# Mutating a minibinder against a bacterial DUF1844 protein

The binder covered a surface formed by two helical stretches and a loop of a bacterial DUF1844 domain-containing protein. One stretch was largely hydrophobic, while the other mixed leucines with charged side chains. The binder was a helical minibinder of 94 residues.

Target sequence: MEAPEKASQEEPREKKTAASAGLPEISFSAFVISLSTQALMHLGEIANPLSGKVETDIPVAKQLIDIIGVLREKTRGNLDSGEEKLMDDVLFDLRMRYVEAVKKK

Starting design: NPLEASREFILEFMGSRSGAGIVAVYFLGRYLAQLALAGEVDEEEEEEIEELIEEIIEYYEELKEEDEDYRDVAEEFIDFFRSLLETLRRRRAQ

The predicted pose of the binder on its target:
Amino acid sequence: MEAPEKASQEEPREKKTAASAGLPEISFSAFVISLSTQALMHLGEIANPLSGKVETDIPVAKQLIDIIGVLREKTRGNLDSGEEKLMDDVLFDLRMRYVEAVKKK
Amino acid sequence: NPLEASREFILEFMGSRSGAGIVAVYFLGRYLAQLALAGEVDEEEEEEIEELIEEIIEYYEELKEEDEDYRDVAEEFIDFFRSLLETLRRRRAQ
Repeated sequence: MEAPEKASQEEPREKKTAASAGLPEISFSAFVISLSTQALMHLGEIANPLSGKVETDIPVAKQLIDIIGVLREKTRGNLDSGEEKLMDDVLFDLRMRYVEAVKKK
Repeated sequence: NPLEASREFILEFMGSRSGAGIVAVYFLGRYLAQLALAGEVDEEEEEEIEELIEEIIEYYEELKEEDEDYRDVAEEFIDFFRSLLETLRRRRAQ
């Protein structure tokens, strides 16, 4: 196990640090994660973390997947290799899960 | 109850390698860490979240080693969760 003891030697006010330092800045990967996770929620693959309930809505899931597809095309040639891999794998997997969800009708 | 549901989904997705798993583990792991940082879980729950974050780091370490195309993304996610884990542990020591 790696030892995290040497990460940082800060002595900030803990309230401010806890409120702001725990949130990452928005990146393209974080944006993709947010959209794709919402699609997963509407596909019924994970629960809404706020309610703890699975809230399936297949039409909304399809809309979100289509939005991600538009982003994939609009960003072509402008992503690094890791971002491209993430987008392609996520989009492929979400589309497959959408097909399976529609078939269960 | 939302904490248990998120934990169970994280564990399920980490049991397979998929695009859905990569994003769901990150999102739900971040969500649980944010709850702990906001002080919205008890001490036992925070300890469970910290243990889960260690498992999440291992999951992304394996991704980094097994898939060269994911190396930089996995490293970014590893660094993110290591930083969160360190912050949570430092808070509890106080």

All structures and binding effects here came from evaluating computer-built interfaces, and none was measured. Mutated residues always belong to the binder, and the residues they touch belong to the target. Each mutant was built from, and compared with, the best design so far.

## Helices 2 and 4 and the loop before helix 2

The first mutant combined Phe27 to Tyr with Tyr70 to Ser. Phe27, on helix 2, lay against Thr37, Met41 and Pro49. Tyr70, on helix 4, touched Lys85, Leu86 and Asp89, hydrogen bonding to Asp89 and the Lys85 backbone. The short version for this pair: likely much worse binding. The mutant could not be placed reliably on the target. Losing the long reach of Tyr70 may have mattered, but the two effects could not be separated.

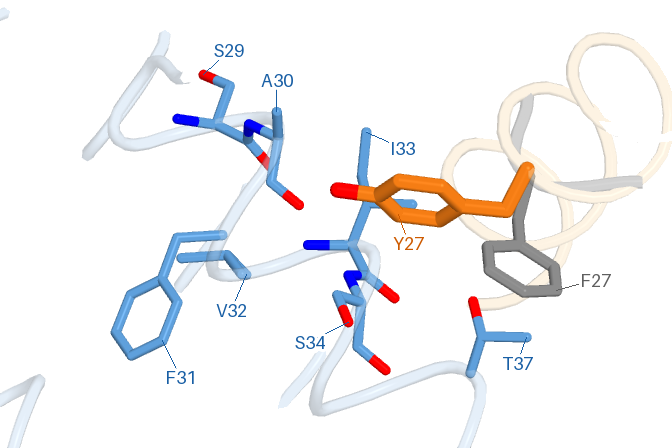
Phe27 to Tyr, overlaid on the earlier pose near target Ile33, Ser34 and Thr37, with the old side chain gray, the new one orange and target residues blue. The close-ups each come from a single predicted structure, whose polar contacts are dashed; only those that persist from model to model count as bonds in the text.

Ser18 to Pro changed a loop residue that grazed Asp93 and Arg97. With proline swapped in, the binder ended up weaker in the prediction. Its pose was uncertain. Proline restricts the backbone and lacks a hydroxyl, either of which might have unsettled the approach to this charged patch.

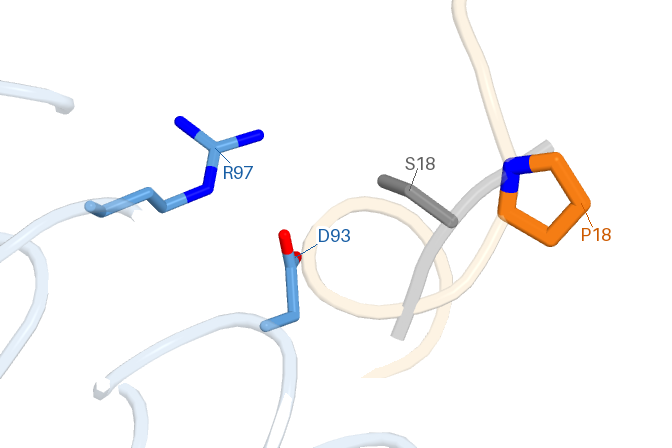
Ser18 to Pro beside target Asp93 and Arg97.

Thr87 to Gln altered a helix 4 residue with no consistent target contact. Given this mutation, the model expected improved binding, and it was kept. Glutamine only brushed Ala21, while the binder's Val23 gained contact with Thr37. Glutamine generally suits helices better than threonine, so the benefit may have been indirect.

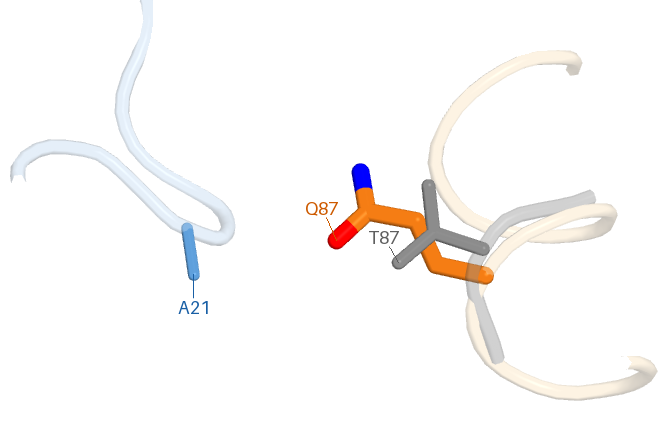
Thr87 to Gln near target Ala21.

Phe27 to His replaced the ring resting on Thr37, Met41 and Pro49. The mutation greatly weakened predicted binding. No dependable pose emerged, perhaps because a smaller, more polar ring suited this mostly nonpolar patch poorly.

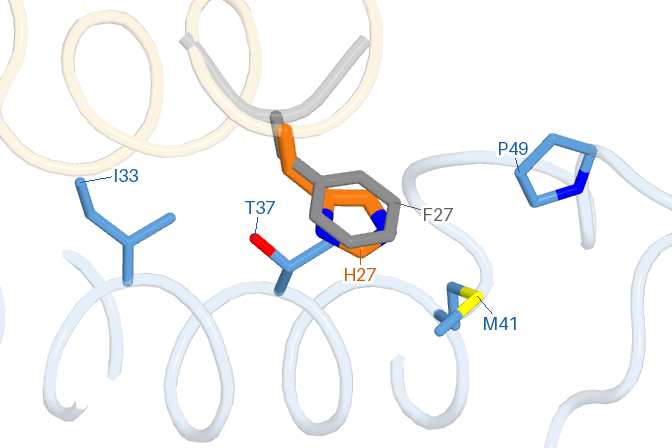
Phe27 to His with target Ile33, Thr37, Met41 and Pro49.

Next door, Tyr26 to Leu changed a side chain that leaned on Ile33. On this prediction, leucine made binding much weaker. The binder's placement was again unclear. Leucine is hydrophobic too, so the tyrosine's size or flat shape probably mattered.

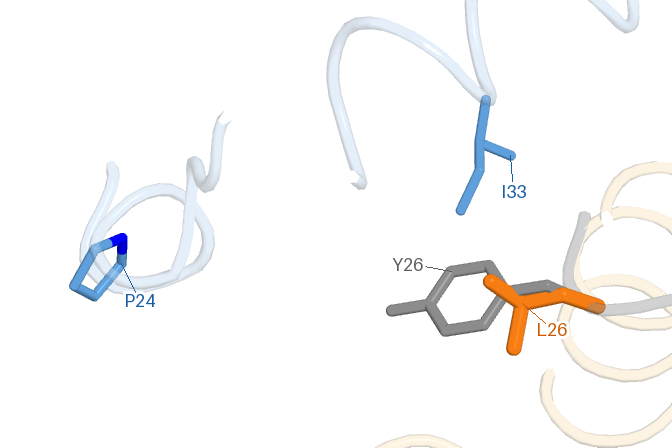
Tyr26 to Leu near target Pro24 and Ile33.

Val23 to Ala shortened a helix 2 residue touching Ile33 and Thr37. In short, binding was likely better, and the mutation was carried forward. Ala23 touched only Ile33. The binder's Ala20 traded Arg97 for packing against Asp93 and Leu94, its Phe13 reached Leu40, and its Phe27 left Pro49. The smaller side chain seemingly let the helix settle differently against the target.

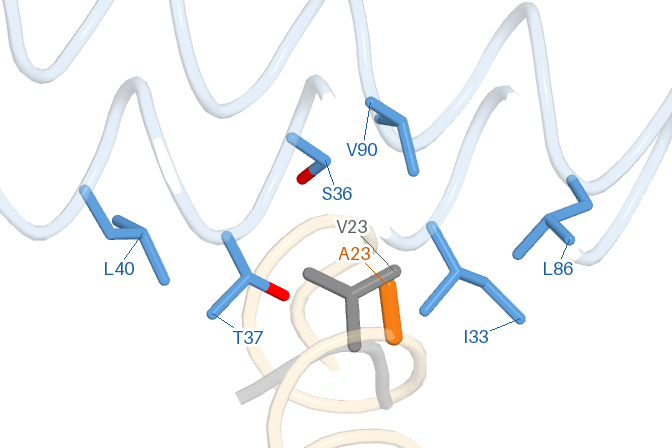
Val23 to Ala facing target Ile33, Thr37, Leu40 and Leu86.

Arg30 to Lys came with Leu37 to Ile, both at helix 2 positions without lasting target contacts. With these swapped in, the design ended up a stronger predicted binder, and both were retained. Neither new residue engaged the target consistently, so the contacts did not explain the gain.

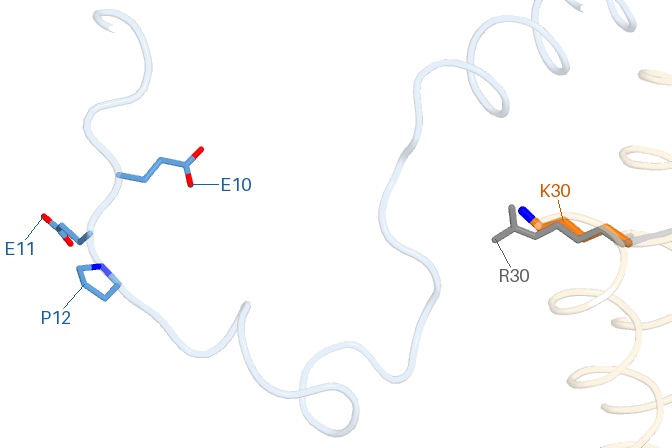
Arg30 to Lys with target Glu10, Glu11 and Pro12.

## The target's loop and the helix before it

Phe9 to Leu changed a helix 1 residue that covered Ile46 and Ala47 in the target's loop. Given leucine, the model expected sharply diminished binding. Leu9 reached only Ile46, while the binder's Pro2 lost Gly52 and its Leu28 lost Pro49. Giving up Ala47 with nothing in return apparently loosened the hold along the loop.

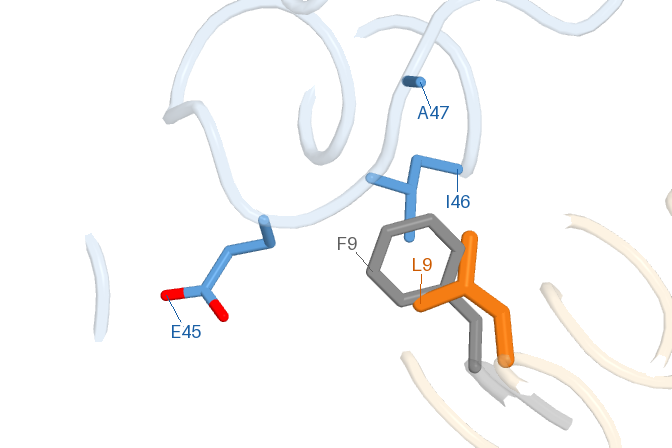
Phe9 to Leu beside target Glu45, Ile46 and Ala47.

The next mutant paired Ala23 to Val with Val73 to Ile. Ala23 touched Ile33, and Val73, on helix 4, touched Gly82. Together the mutations weakened modelled binding. Val23 regained Thr37 and Ile73 added Leu86, but the binder's Ala20 shifted from Leu94 back to Arg97, and its Phe27 exchanged Ile33 and Ser34 for Pro49. This resembled a reversal of the earlier resettling, though isoleucine's share was unknown.

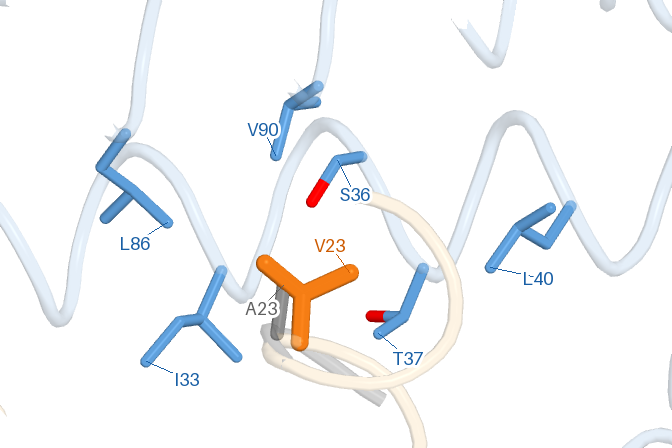
Ala23 to Val facing target Ile33, Thr37, Leu40 and Leu86.

Phe27 to Leu removed a ring that now spanned Ile33, Ser34, Thr37 and Met41. On this prediction, binding became far weaker. Leu27 kept only Thr37, suggesting that it lacked the breadth to cover this face of the target helix.

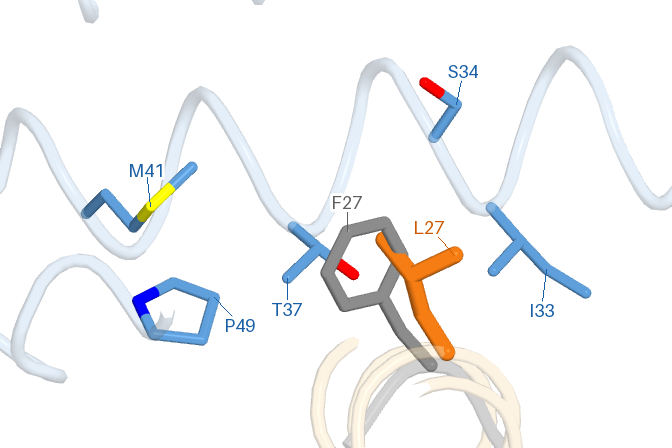
Phe27 to Leu against target Ile33, Ser34, Thr37 and Met41.

Phe27 to Tyr was then tried alone, starting from those same contacts. The short version for tyrosine: likely worse binding. It preserved all of them, so the contacts offered no explanation. The hydroxyl may have carried a cost for being partly shielded from water.

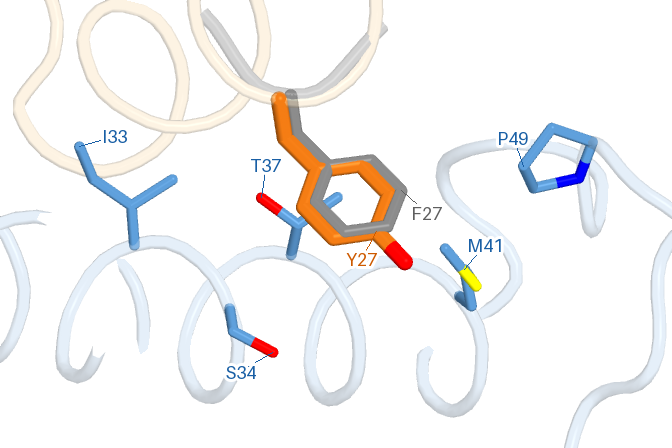
Phe27 to Tyr against target Ile33, Ser34, Thr37 and Met41.

Phe9 to Asp put a charged group where the ring met Ile46 and Ala47. With aspartate swapped in, the binder came out stronger in the model, and this became the best design so far. Asp9 still touched Ile46 and hydrogen bonded to the Ala47 backbone. The binder's Pro2 gained Leu50 and Ser51, although its Phe27 lost Met41 and its Tyr31 lost a hydrogen bond to the Pro49 backbone. Loops often expose backbone NH groups, and aspartate could plausibly anchor to one where leucine could not.

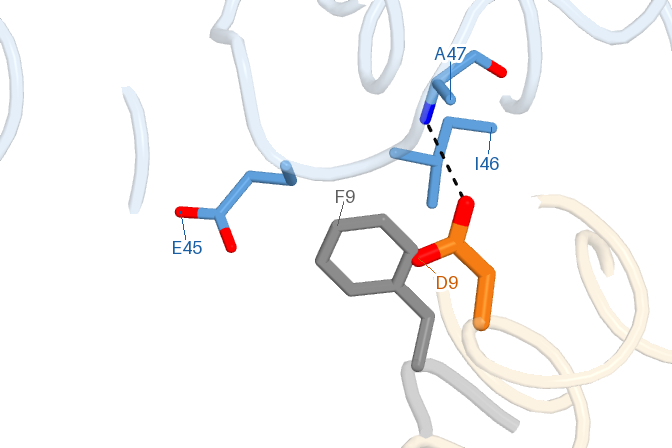
Phe9 to Asp beside target Glu45, Ile46 and Ala47.

Ala5 to Val enlarged a helix 1 residue that sat against Gly52. Given valine, the model expected essentially unaltered binding, so alanine stayed. Val5 only skimmed Ala47 and Gly52, and its extra bulk apparently found nothing useful to fill.

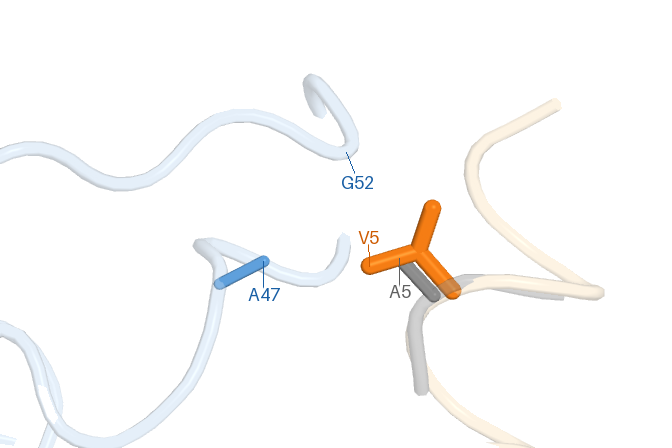
Ala5 to Val near target Ala47 and Gly52.

## The target's helices around Ile33 and Lys85

Phe77 to Met changed a helix 4 residue resting on Ile33. The mutation had little effect on predicted binding and was not kept. Methionine made only faint contact with Ile33, which suggested that close packing from this position was not essential.

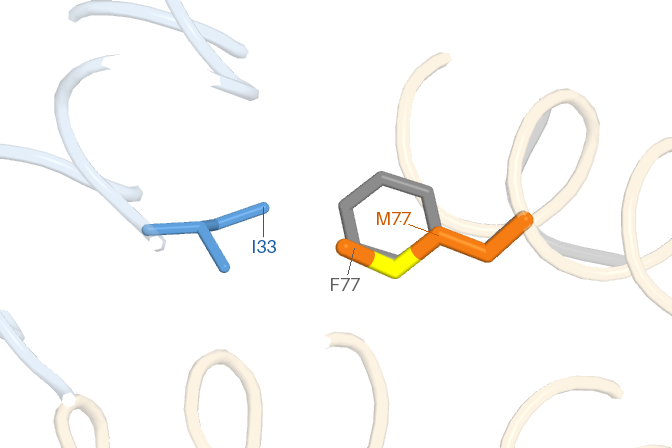
Phe77 to Met beside target Ile33.

Phe27 to Tyr returned alongside Glu61 to Lys. Phe27 now touched Ile33, Ser34 and Thr37, while Glu61, on helix 3, had no regular target contact. On this prediction, the pair made binding about the same, and neither was adopted. Tyr27 kept the ring's contacts, and Lys61 formed no lasting ones. Either the lysine offset a cost, or tyrosine was better tolerated in the design carrying Asp9.

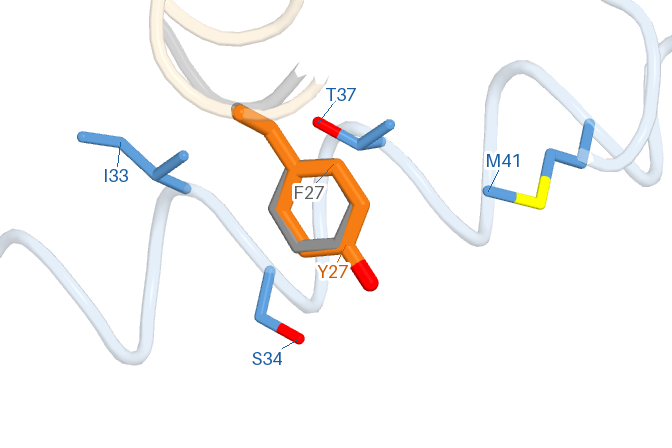
Phe27 to Tyr with target Ile33, Ser34, Thr37 and Met41.

Ile37 to Ala was combined with Tyr70 to Ser. The binder's Ile37 had no stable target contact, whereas Tyr70 lay along Lys85, Leu86 and Asp89 and hydrogen bonded to Asp89. In brief, binding was likely far worse. Ser70 merely grazed Lys85, and Ala37 remained uninvolved. The lost tyrosine contacts were a plausible cause, although alanine might also have disturbed the binder's own packing.

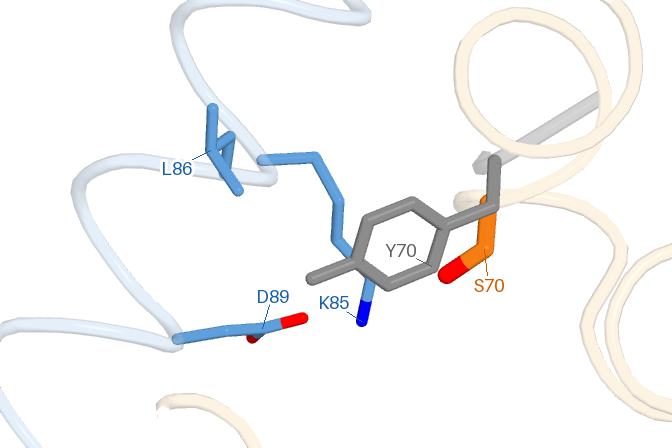
Tyr70 to Ser facing target Lys85, Leu86 and Asp89.

Another mutant joined Phe27 to Leu with Asp67 to Thr. Phe27 touched Ile33, Ser34 and Thr37, and Asp67, in a binder loop, formed a salt bridge with Lys85. With both swapped in, the design ended up a weaker predicted binder. Leu27 lost Ser34, and the uncharged Thr67 no longer held Lys85. Leucine alone had been costly earlier, so the salt bridge's own worth remained uncertain.

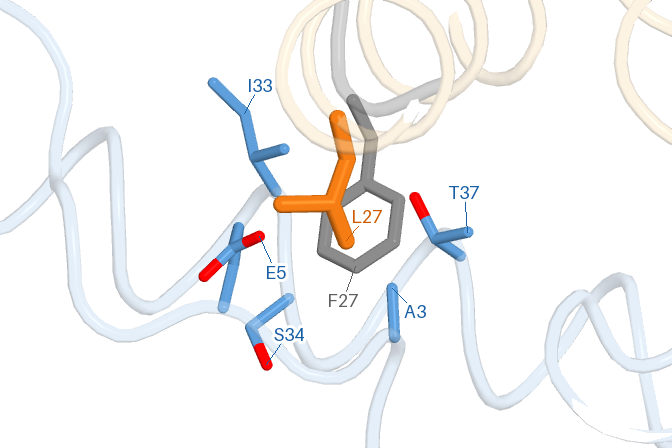
Phe27 to Leu near target Ile33, Ser34 and Thr37.

Ala24 to Thr and Tyr26 to Ala were made together on helix 2. Ala24 lightly touched Thr37 and Leu40, and Tyr26 rested on Ile33. Given this pair, the model expected diminished binding. Thr24 pressed against Leu40 and Ile46, and the binder's Phe13 gained Arg97, but Ala26 hardly reached Ile33. Losing the ring may have outweighed those additions, in keeping with the leucine result at position 26.

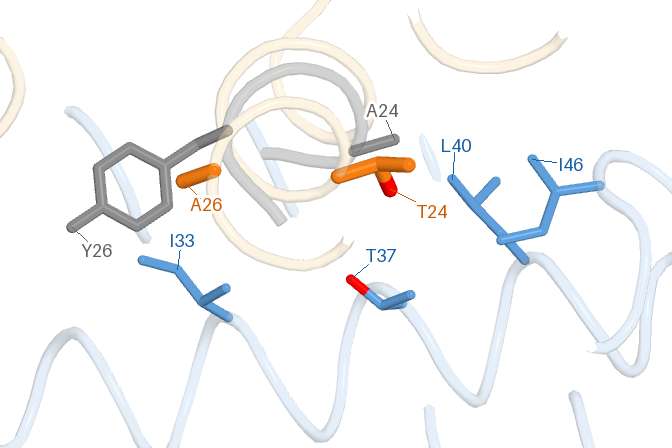
Ala24 to Thr and Tyr26 to Ala with target Ile33, Thr37, Leu40 and Ile46.

## The interface as a whole

The best design overall carried Phe9 to Asp, Val23 to Ala, Arg30 to Lys, Leu37 to Ile and Thr87 to Gln. It was predicted to bind far better than the starting design, with a confidently modelled interface.

Final design: NPLEASREDILEFMGSRSGAGIAAVYFLGKYLAQLAIAGEVDEEEEEEIEELIEEIIEYYEELKEEDEDYRDVAEEFIDFFRSLLEQLRRRRAQ

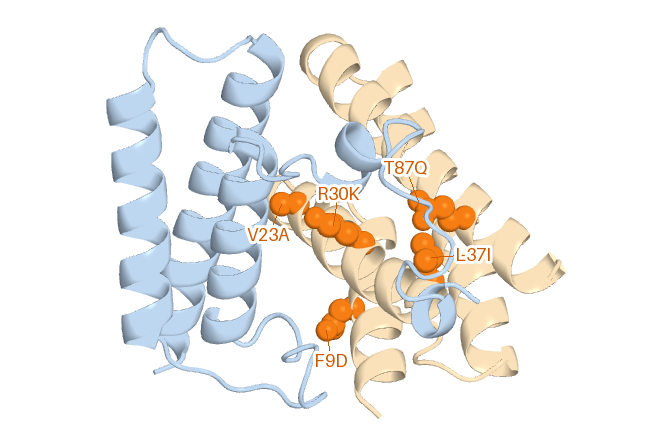
The final complex, with the target pale blue, the binder pale orange and side chains that differ from the start as orange spheres.

Against the target's Ile33, Ser34 and Thr37, the predictions favored broad aromatic rings beside a small residue: the binder's Tyr26 and Phe27, with Ala23. They argued against leucine at either ring position, histidine at 27 and valine at 23. Tyrosine at 27 offered no advantage, and proline fared poorly at the binder's Ser18, which finally hydrogen bonded to the target's Asp93.

Along the target's loop, the predictions favored a short hydrogen-bond acceptor at binder position 9, facing the Ala47 backbone, over phenylalanine and especially leucine. Around the target's Lys85, Leu86 and Asp89, they supported keeping the binder's Tyr70 for packing and hydrogen bonding and, more tentatively, Asp67 for its charge, though neither was tested alone. Binder positions 5 and 77 tolerated the hydrophobic replacements tried, while the computed gains from Gln87 and the Lys30 and Ile37 pair suggested that residues with little target contact also deserved attention.